# Side-chain edits in a minibinder against Drosophila LAMTOR3

The starting design was an 88-residue minibinder lying along a strand of its target, the Ragulator complex protein LAMTOR3 homolog of Drosophila melanogaster.

Target sequence: MSDDIKKYLDGLLQKVSGLYVIQITDRDGVPLLRVSQEKNVDFALMPSFIPTFTTACDQASKLGLGRNKTIISMYSNYQVVQMNKLPLILTFVGAENCNTGHILALEHQVDGYLEDIKQAVTEA

Starting binder: SAKLERKVRRAVAALRAHGYTVLGELEEDDEDDDEDDGDVIVVVALARNADGEPDVIIIFAGRVPTPADQARMLRLLDRLLEQIERAR

The two are predicted to dock like this:
Amino acid sequence: MSDDIKKYLDGLLQKVSGLYVIQITDRDGVPLLRVSQEKNVDFALMPSFIPTFTTACDQASKLGLGRNKTIISMYSNYQVVQMNKLPLILTFVGAENCNTGHILALEHQVDGYLEDIKQAVTEA
Amino acid sequence: SAKLERKVRRAVAALRAHGYTVLGELEEDDEDDDEDDGDVIVVVALARNADGEPDVIIIFAGRVPTPADQARMLRLLDRLLEQIERAR
């Protein structure tokens, strides 16, 4: 079921130099799918501020700004880009010097699989 | 901090290179934090993405955001949205 999706996401990791992790979670941050290129990247590198992200999305939605919200976190050794694709959240983790624009471009390439992932979660 | 500001500008440049148009932004720097874990810059921006859809962009540069940093982000977002509404 998820092998085709994981192979596709692994391919995306190869396309962006310095990209470590692609992770897809539900709105509560529960991991649904994760691929990684760096074996030593652990959960401590994954930011845990999804509730704050969700709150910011809610504020913007009250003003009619839609559901496309992005957080970019630029840390000393790595960066994290999170995108609101409710009911899913996309998370990308890359090296500090990874090209942020190339990461942003991956959104469209993941969009095609989001329906399959949403359907799989709903059938559970 | 000049290092953190360069990180912020790099992220904003990446947005523009990806087709985003920044419609408005606010930035807040917390250099007088009493911890040795470094400074943080918070940016909140309203943008239009490459598809023409509105998007709220949040940038943290520096340390992992503390609950206080996240509260500042939310207040900064409120200020930005008020400014946009007042301009109309």

The binder's third strand paired with target T70, I72 and M74 through backbone hydrogen bonds. Its first helix lay against target E96, T100 and L104, and its second followed the target helix running through T52 and L63. Every structure and binding outcome here came from computation, not measurement.

Each variant edited binder residues in the baseline, the best design up to that point. Edits were carried forward only where stated.

## 1. G62D and Q70F

Binder loop residue G62 paired with the backbone of target M74, while Q70, in the second helix, touched target F49 and hydrogen-bonded to T52. The edits were predicted to destabilize the complex greatly. D62 bonded to target S76 instead, F70 kept the packing without the hydrogen bond, and the binder shifted. Either lost bond may have mattered.

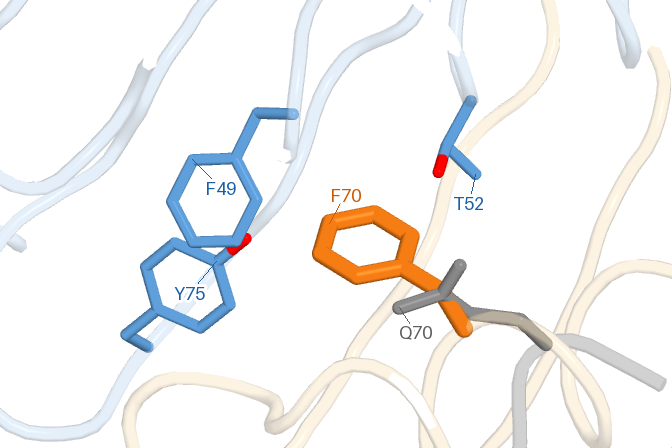
Q70F near target F49, T52 and Y75, with the old side chain gray, the new one orange and target residues blue. Dashes in these pictures mark polar contacts in a single prediction; the description keeps to bonds found in a majority of the models.

## 2. A14T, L15Y and I59F

In the binder's first helix, A14 touched target T100, and L15 touched target I72 and L104; strand residue I59 grazed that same I72. The result was a predicted loss. T14 lost steady contact, Y15 kept its partners, and F59 met target I72 and M74. The binder moved, perhaps to accommodate the added bulk.

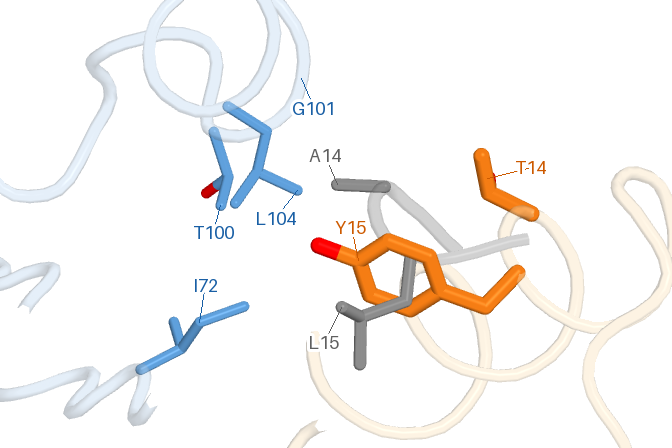
L15Y and A14T beside target I72, T100, G101 and L104.

## 3. V56I

Binder strand residue V56 rested against target K69 and paired with T70. Predicted stability was about unchanged. Isoleucine kept the pairing and packed against target A60 and L65 instead, suggesting room for a larger side chain.

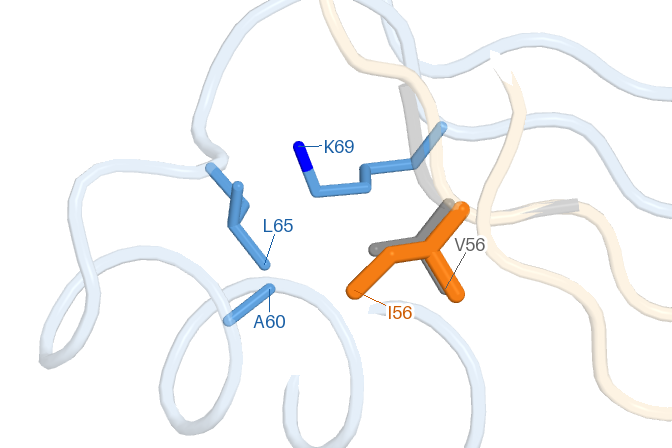
V56I with target A60, L65 and K69.

## 4. A14L

The methyl group of binder A14 sat against target T100. Leucine was predicted to destabilize the complex. It touched target N99 instead, and the binder shifted, its R10 losing the bonds to target E96. This lone edit suggested that the helix needed a small residue here to stay seated.

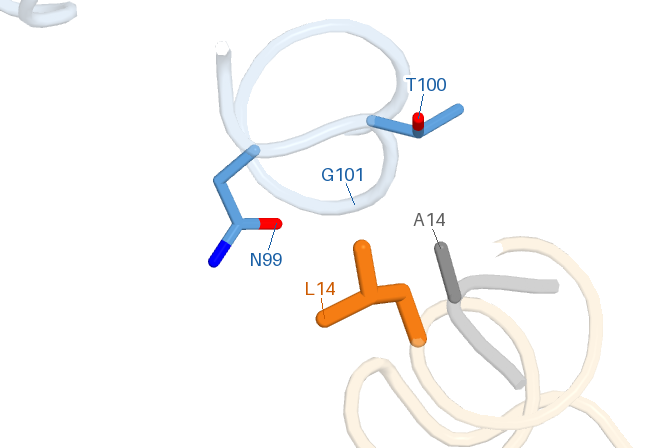
A14L near target N99, T100 and G101.

## 5. A14Y and A61L

Binder A14 contacted target T100, and strand residue A61 only brushed target M74. A large predicted loss followed. Y14 added packing and a hydrogen bond at target G101, and L61 packed against target M74, which binder K7 no longer reached. Crowding at either site could have outweighed the new contacts.

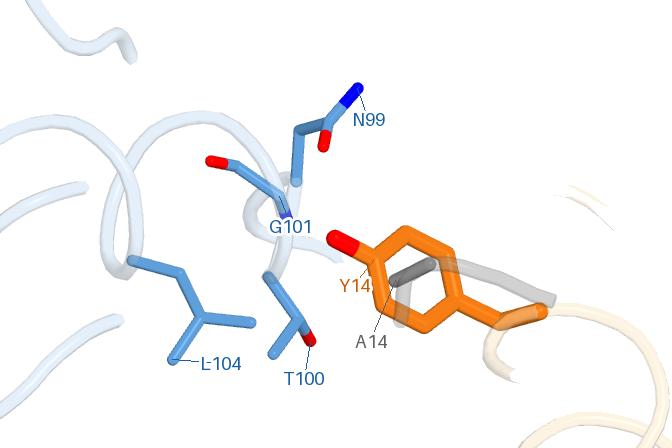
A14Y among target N99, T100, G101 and L104.

## 6. A14G and V56M

Binder A14 lay against target T100, and V56 against target K69. The prediction hardly moved. Glycine made no consistent contact, while methionine extended to target L63 and L65. Unless the edits offset each other, smallness seemed to matter more than contact at position 14.

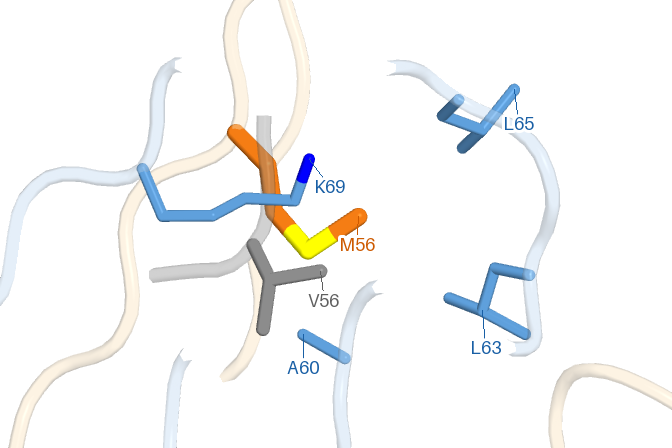
V56M with target A60, L63, L65 and K69.

## 7. I57A

I57, in the binder's third strand, made only glancing contact with target T70. Trimming it was predicted to stabilize the complex, and I57A entered the baseline. Alanine's own contact was just as faint, but binder I59 now packed against target I72 and binder F60 against target A56, while binder D55 lost hydrogen bonds. Removing bulk may have let the strand settle differently.

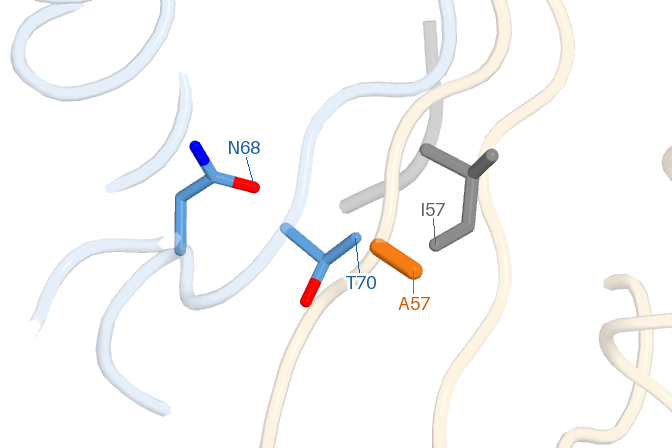
I57A beside target N68 and T70.

## 8. L46M, I58Y and P65L

Binder L46 skimmed target L65, I58 packed against target A56 and I71, and loop residue P65 met target F49, Y75 and Y78. Together the edits gave a predicted loss. M46 stayed peripheral, Y58 hydrogen-bonded to the target helix backbone, and the new loop leucine missed target Y78. A crowded strand or a looser loop could have been responsible.

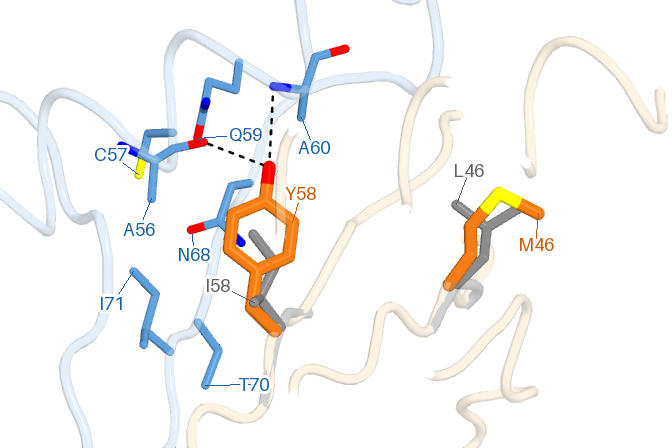
I58Y and L46M, with target residues including A56, A60, N68 and I71.

## 9. F60L

Binder strand residue F60 contacted target A56, I71 and S73. Leucine was predicted to be roughly neutral. It retained target I71 and the backbone pairing, so the aromatic ring appeared dispensable.

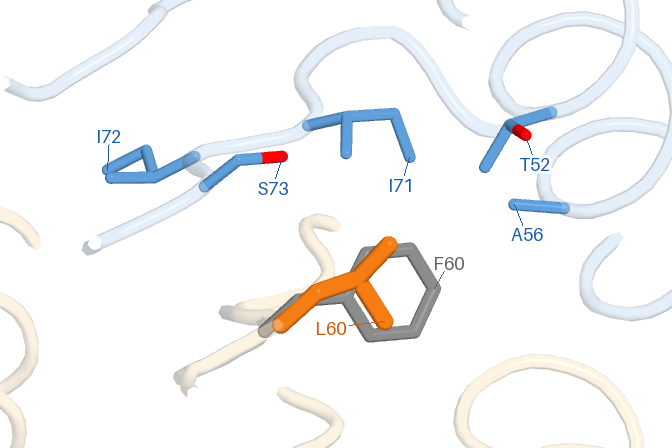
F60L near target T52, A56, I71, I72 and S73.

## 10. P65Y, L74F and L81H

Binder P65 lay against target F49, Y75 and Y78. In the second helix, L74 touched target T52, T55 and A56, and L81 touched target Q59, A60 and L63. This variant was predicted to destabilize the complex. Y65 left the aromatic patch, F74 kept its packing partners, and H81 held only target L63. Poorer nonpolar packing was a plausible cause, though no edit was isolated.

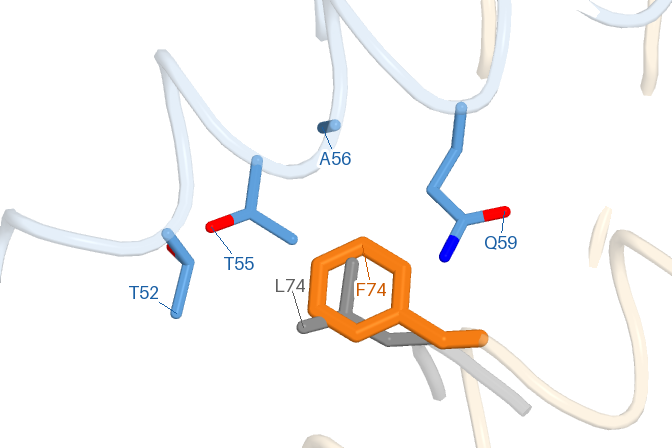
L74F with target T52, T55, A56 and Q59.

## 11. R10L, I58L and M73L

Binder R10 formed a salt bridge with target E96, I58 touched target A56 and I71, and M73 grazed target Y75. There was no clear predicted gain or loss. L10 gave up the bridge, L58 kept its partners and added target N68, and L73 remained marginal. The bridge therefore seemed inessential.

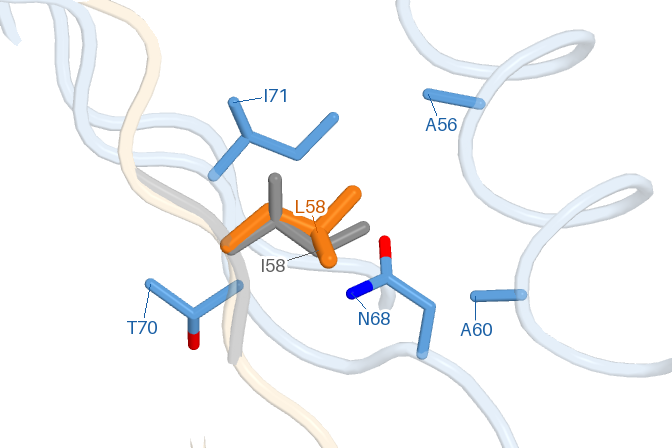
I58L among target A56, A60, N68, T70 and I71.

## 12. K7I, H18V and A61M

Binder K7 touched target M74 and formed a salt bridge with E96, H18 lay against target G101 and L104, and A61 brushed target M74. The predicted loss was large. I7 lacked the charge for the bridge, V18 scarcely reached its partners, and M61 engaged target M74 and Y75 as the binder shifted. Poorer anchoring of the first helix, or bulk at position 61, may have contributed.

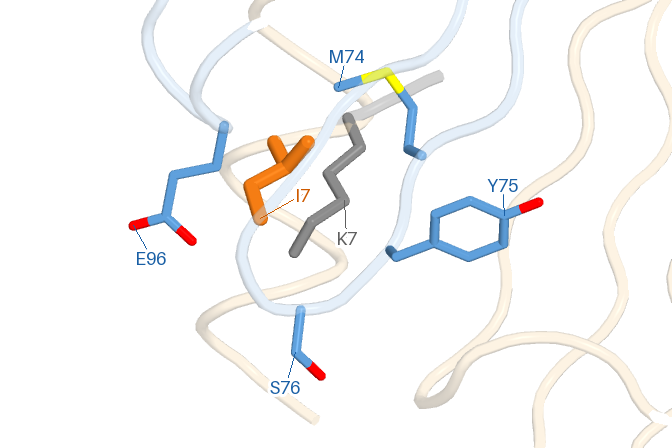
K7I beside target M74, Y75, S76 and E96.

## 13. A47R, F60L and E85D

A47, in the binder's second strand, had no consistent partner; F60 touched target A56, I71 and S73; and E85 skimmed target K62 and L63. A slight predicted gain brought all three edits into the baseline. R47 just reached target E107, L60 kept target I71, and D85 stayed peripheral. Since F60L alone had been neutral, the gain probably involved the other edits or the combination.

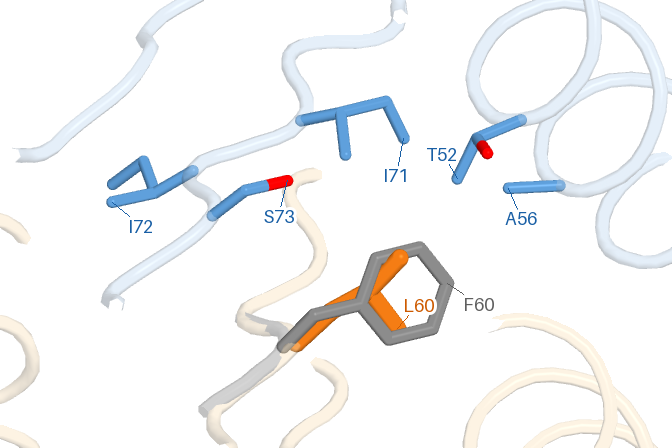
F60L with target T52, A56, I71, I72 and S73.

## 14. E53I, Q70F and D78Y

Binder E53 lacked a lasting contact, Q70 hydrogen-bonded to target T52, and D78 formed a salt bridge with target K62. Replacing them was predicted to destabilize the complex. I53 met target G66 and R67, F70 met target S48, F49 and Y75, and Y78 met target T55 and Q59. The added packing apparently did not repay the lost polar bonds.

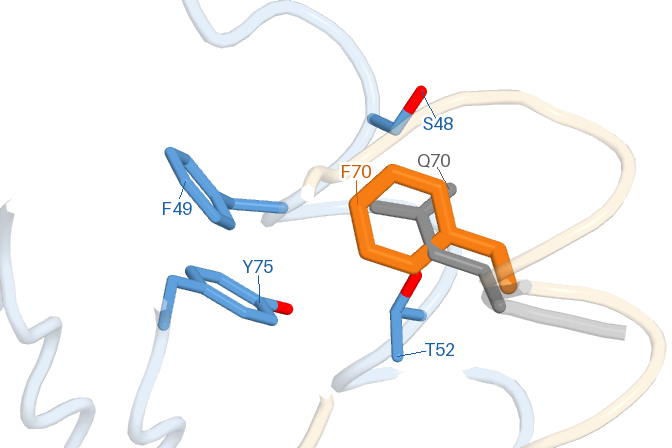
Q70F near target S48, F49, T52 and Y75.

## 15. Y20W and V64P

Binder loop residues Y20 and V64 lightly touched target T70 and Y75, respectively. Predicted stability stayed about level. W20 remained marginal, and P64 packed against target Y75, but binder R63 lost its bonds to target S76, possibly cancelling any benefit.

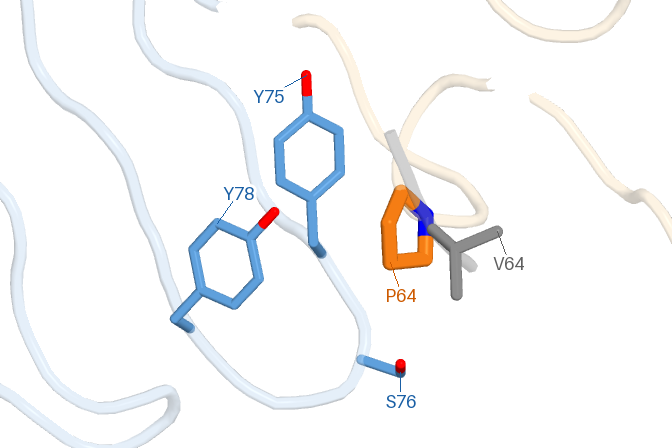
V64P beside target Y75, S76 and Y78.

## 16. V56H

Binder V56 now rested on target L65 and still paired with T70. Histidine made little predicted difference. It kept both contacts and added target A60 and K69, again suggesting a position that contributed mainly through its backbone.

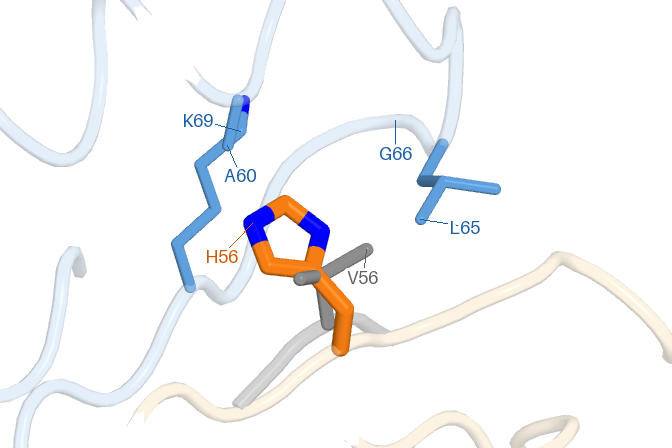
V56H with target A60, L65, G66 and K69.

## 17. D51R and E82D

Binder loop residue D51 had no regular partner, while E82, in the second helix, formed a salt bridge with target K62. The pair was predicted to stabilize the complex slightly and was kept. R51 found no partner either, and D82 preserved the bridge, so the contacts did not explain the gain.

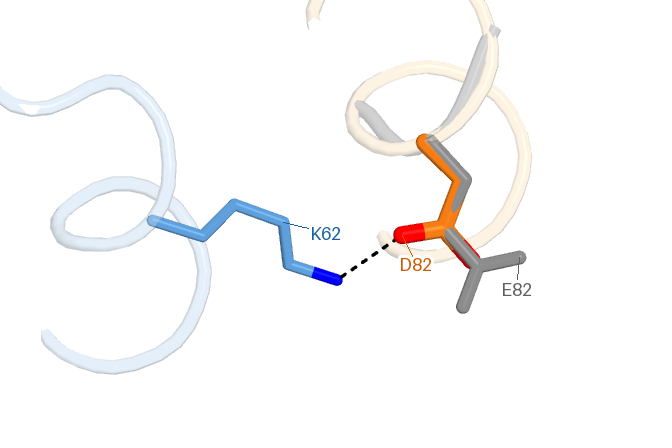
E82D beside target K62.

## The final design and what the predictions favored

Variant 17 was the best overall, a large predicted gain over the start, and carried A47R, D51R, I57A, F60L, E82D and E85D.

Final binder: SAKLERKVRRAVAALRAHGYTVLGELEEDDEDDDEDDGDVIVVVALRRNARGEPDVAIILAGRVPTPADQARMLRLLDRLLDQIDRAR

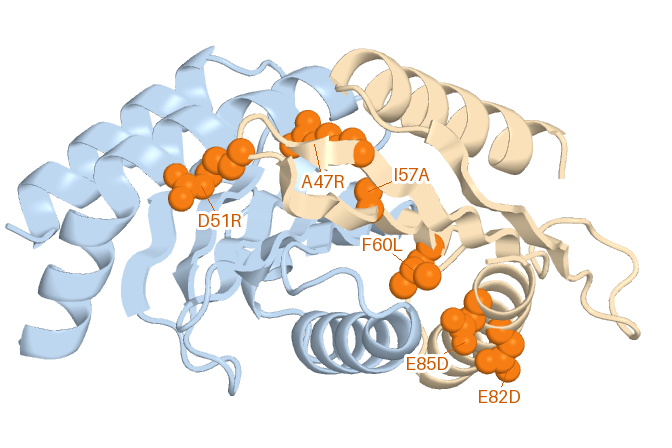
The final complex, with the target pale blue, the binder pale orange and side chains that differ from the start as orange spheres.

The predictions favored a binder strand paired with target T70, I72 and M74 through positions 56, 58 and 60, continuing into G62. Binder position 56 accepted varied side chains, 58 suited isoleucine or leucine, and 60 suited leucine or phenylalanine. Alanine at 57 was the only edit to give a predicted gain alone.

Around that strand, the favored binders kept a small residue at 14, H18 against target L104, P65 against target Y75, and leucines at 74 and 81 along the target helix. They also kept Q70 beside target T52 and acidic residues at 78 and 82 near target K62.

The clearest thing to avoid was bulk at binder position 14. Larger residues at 61, phenylalanine at 70 and replacement of P65 also recurred in predicted losses, though always alongside other edits.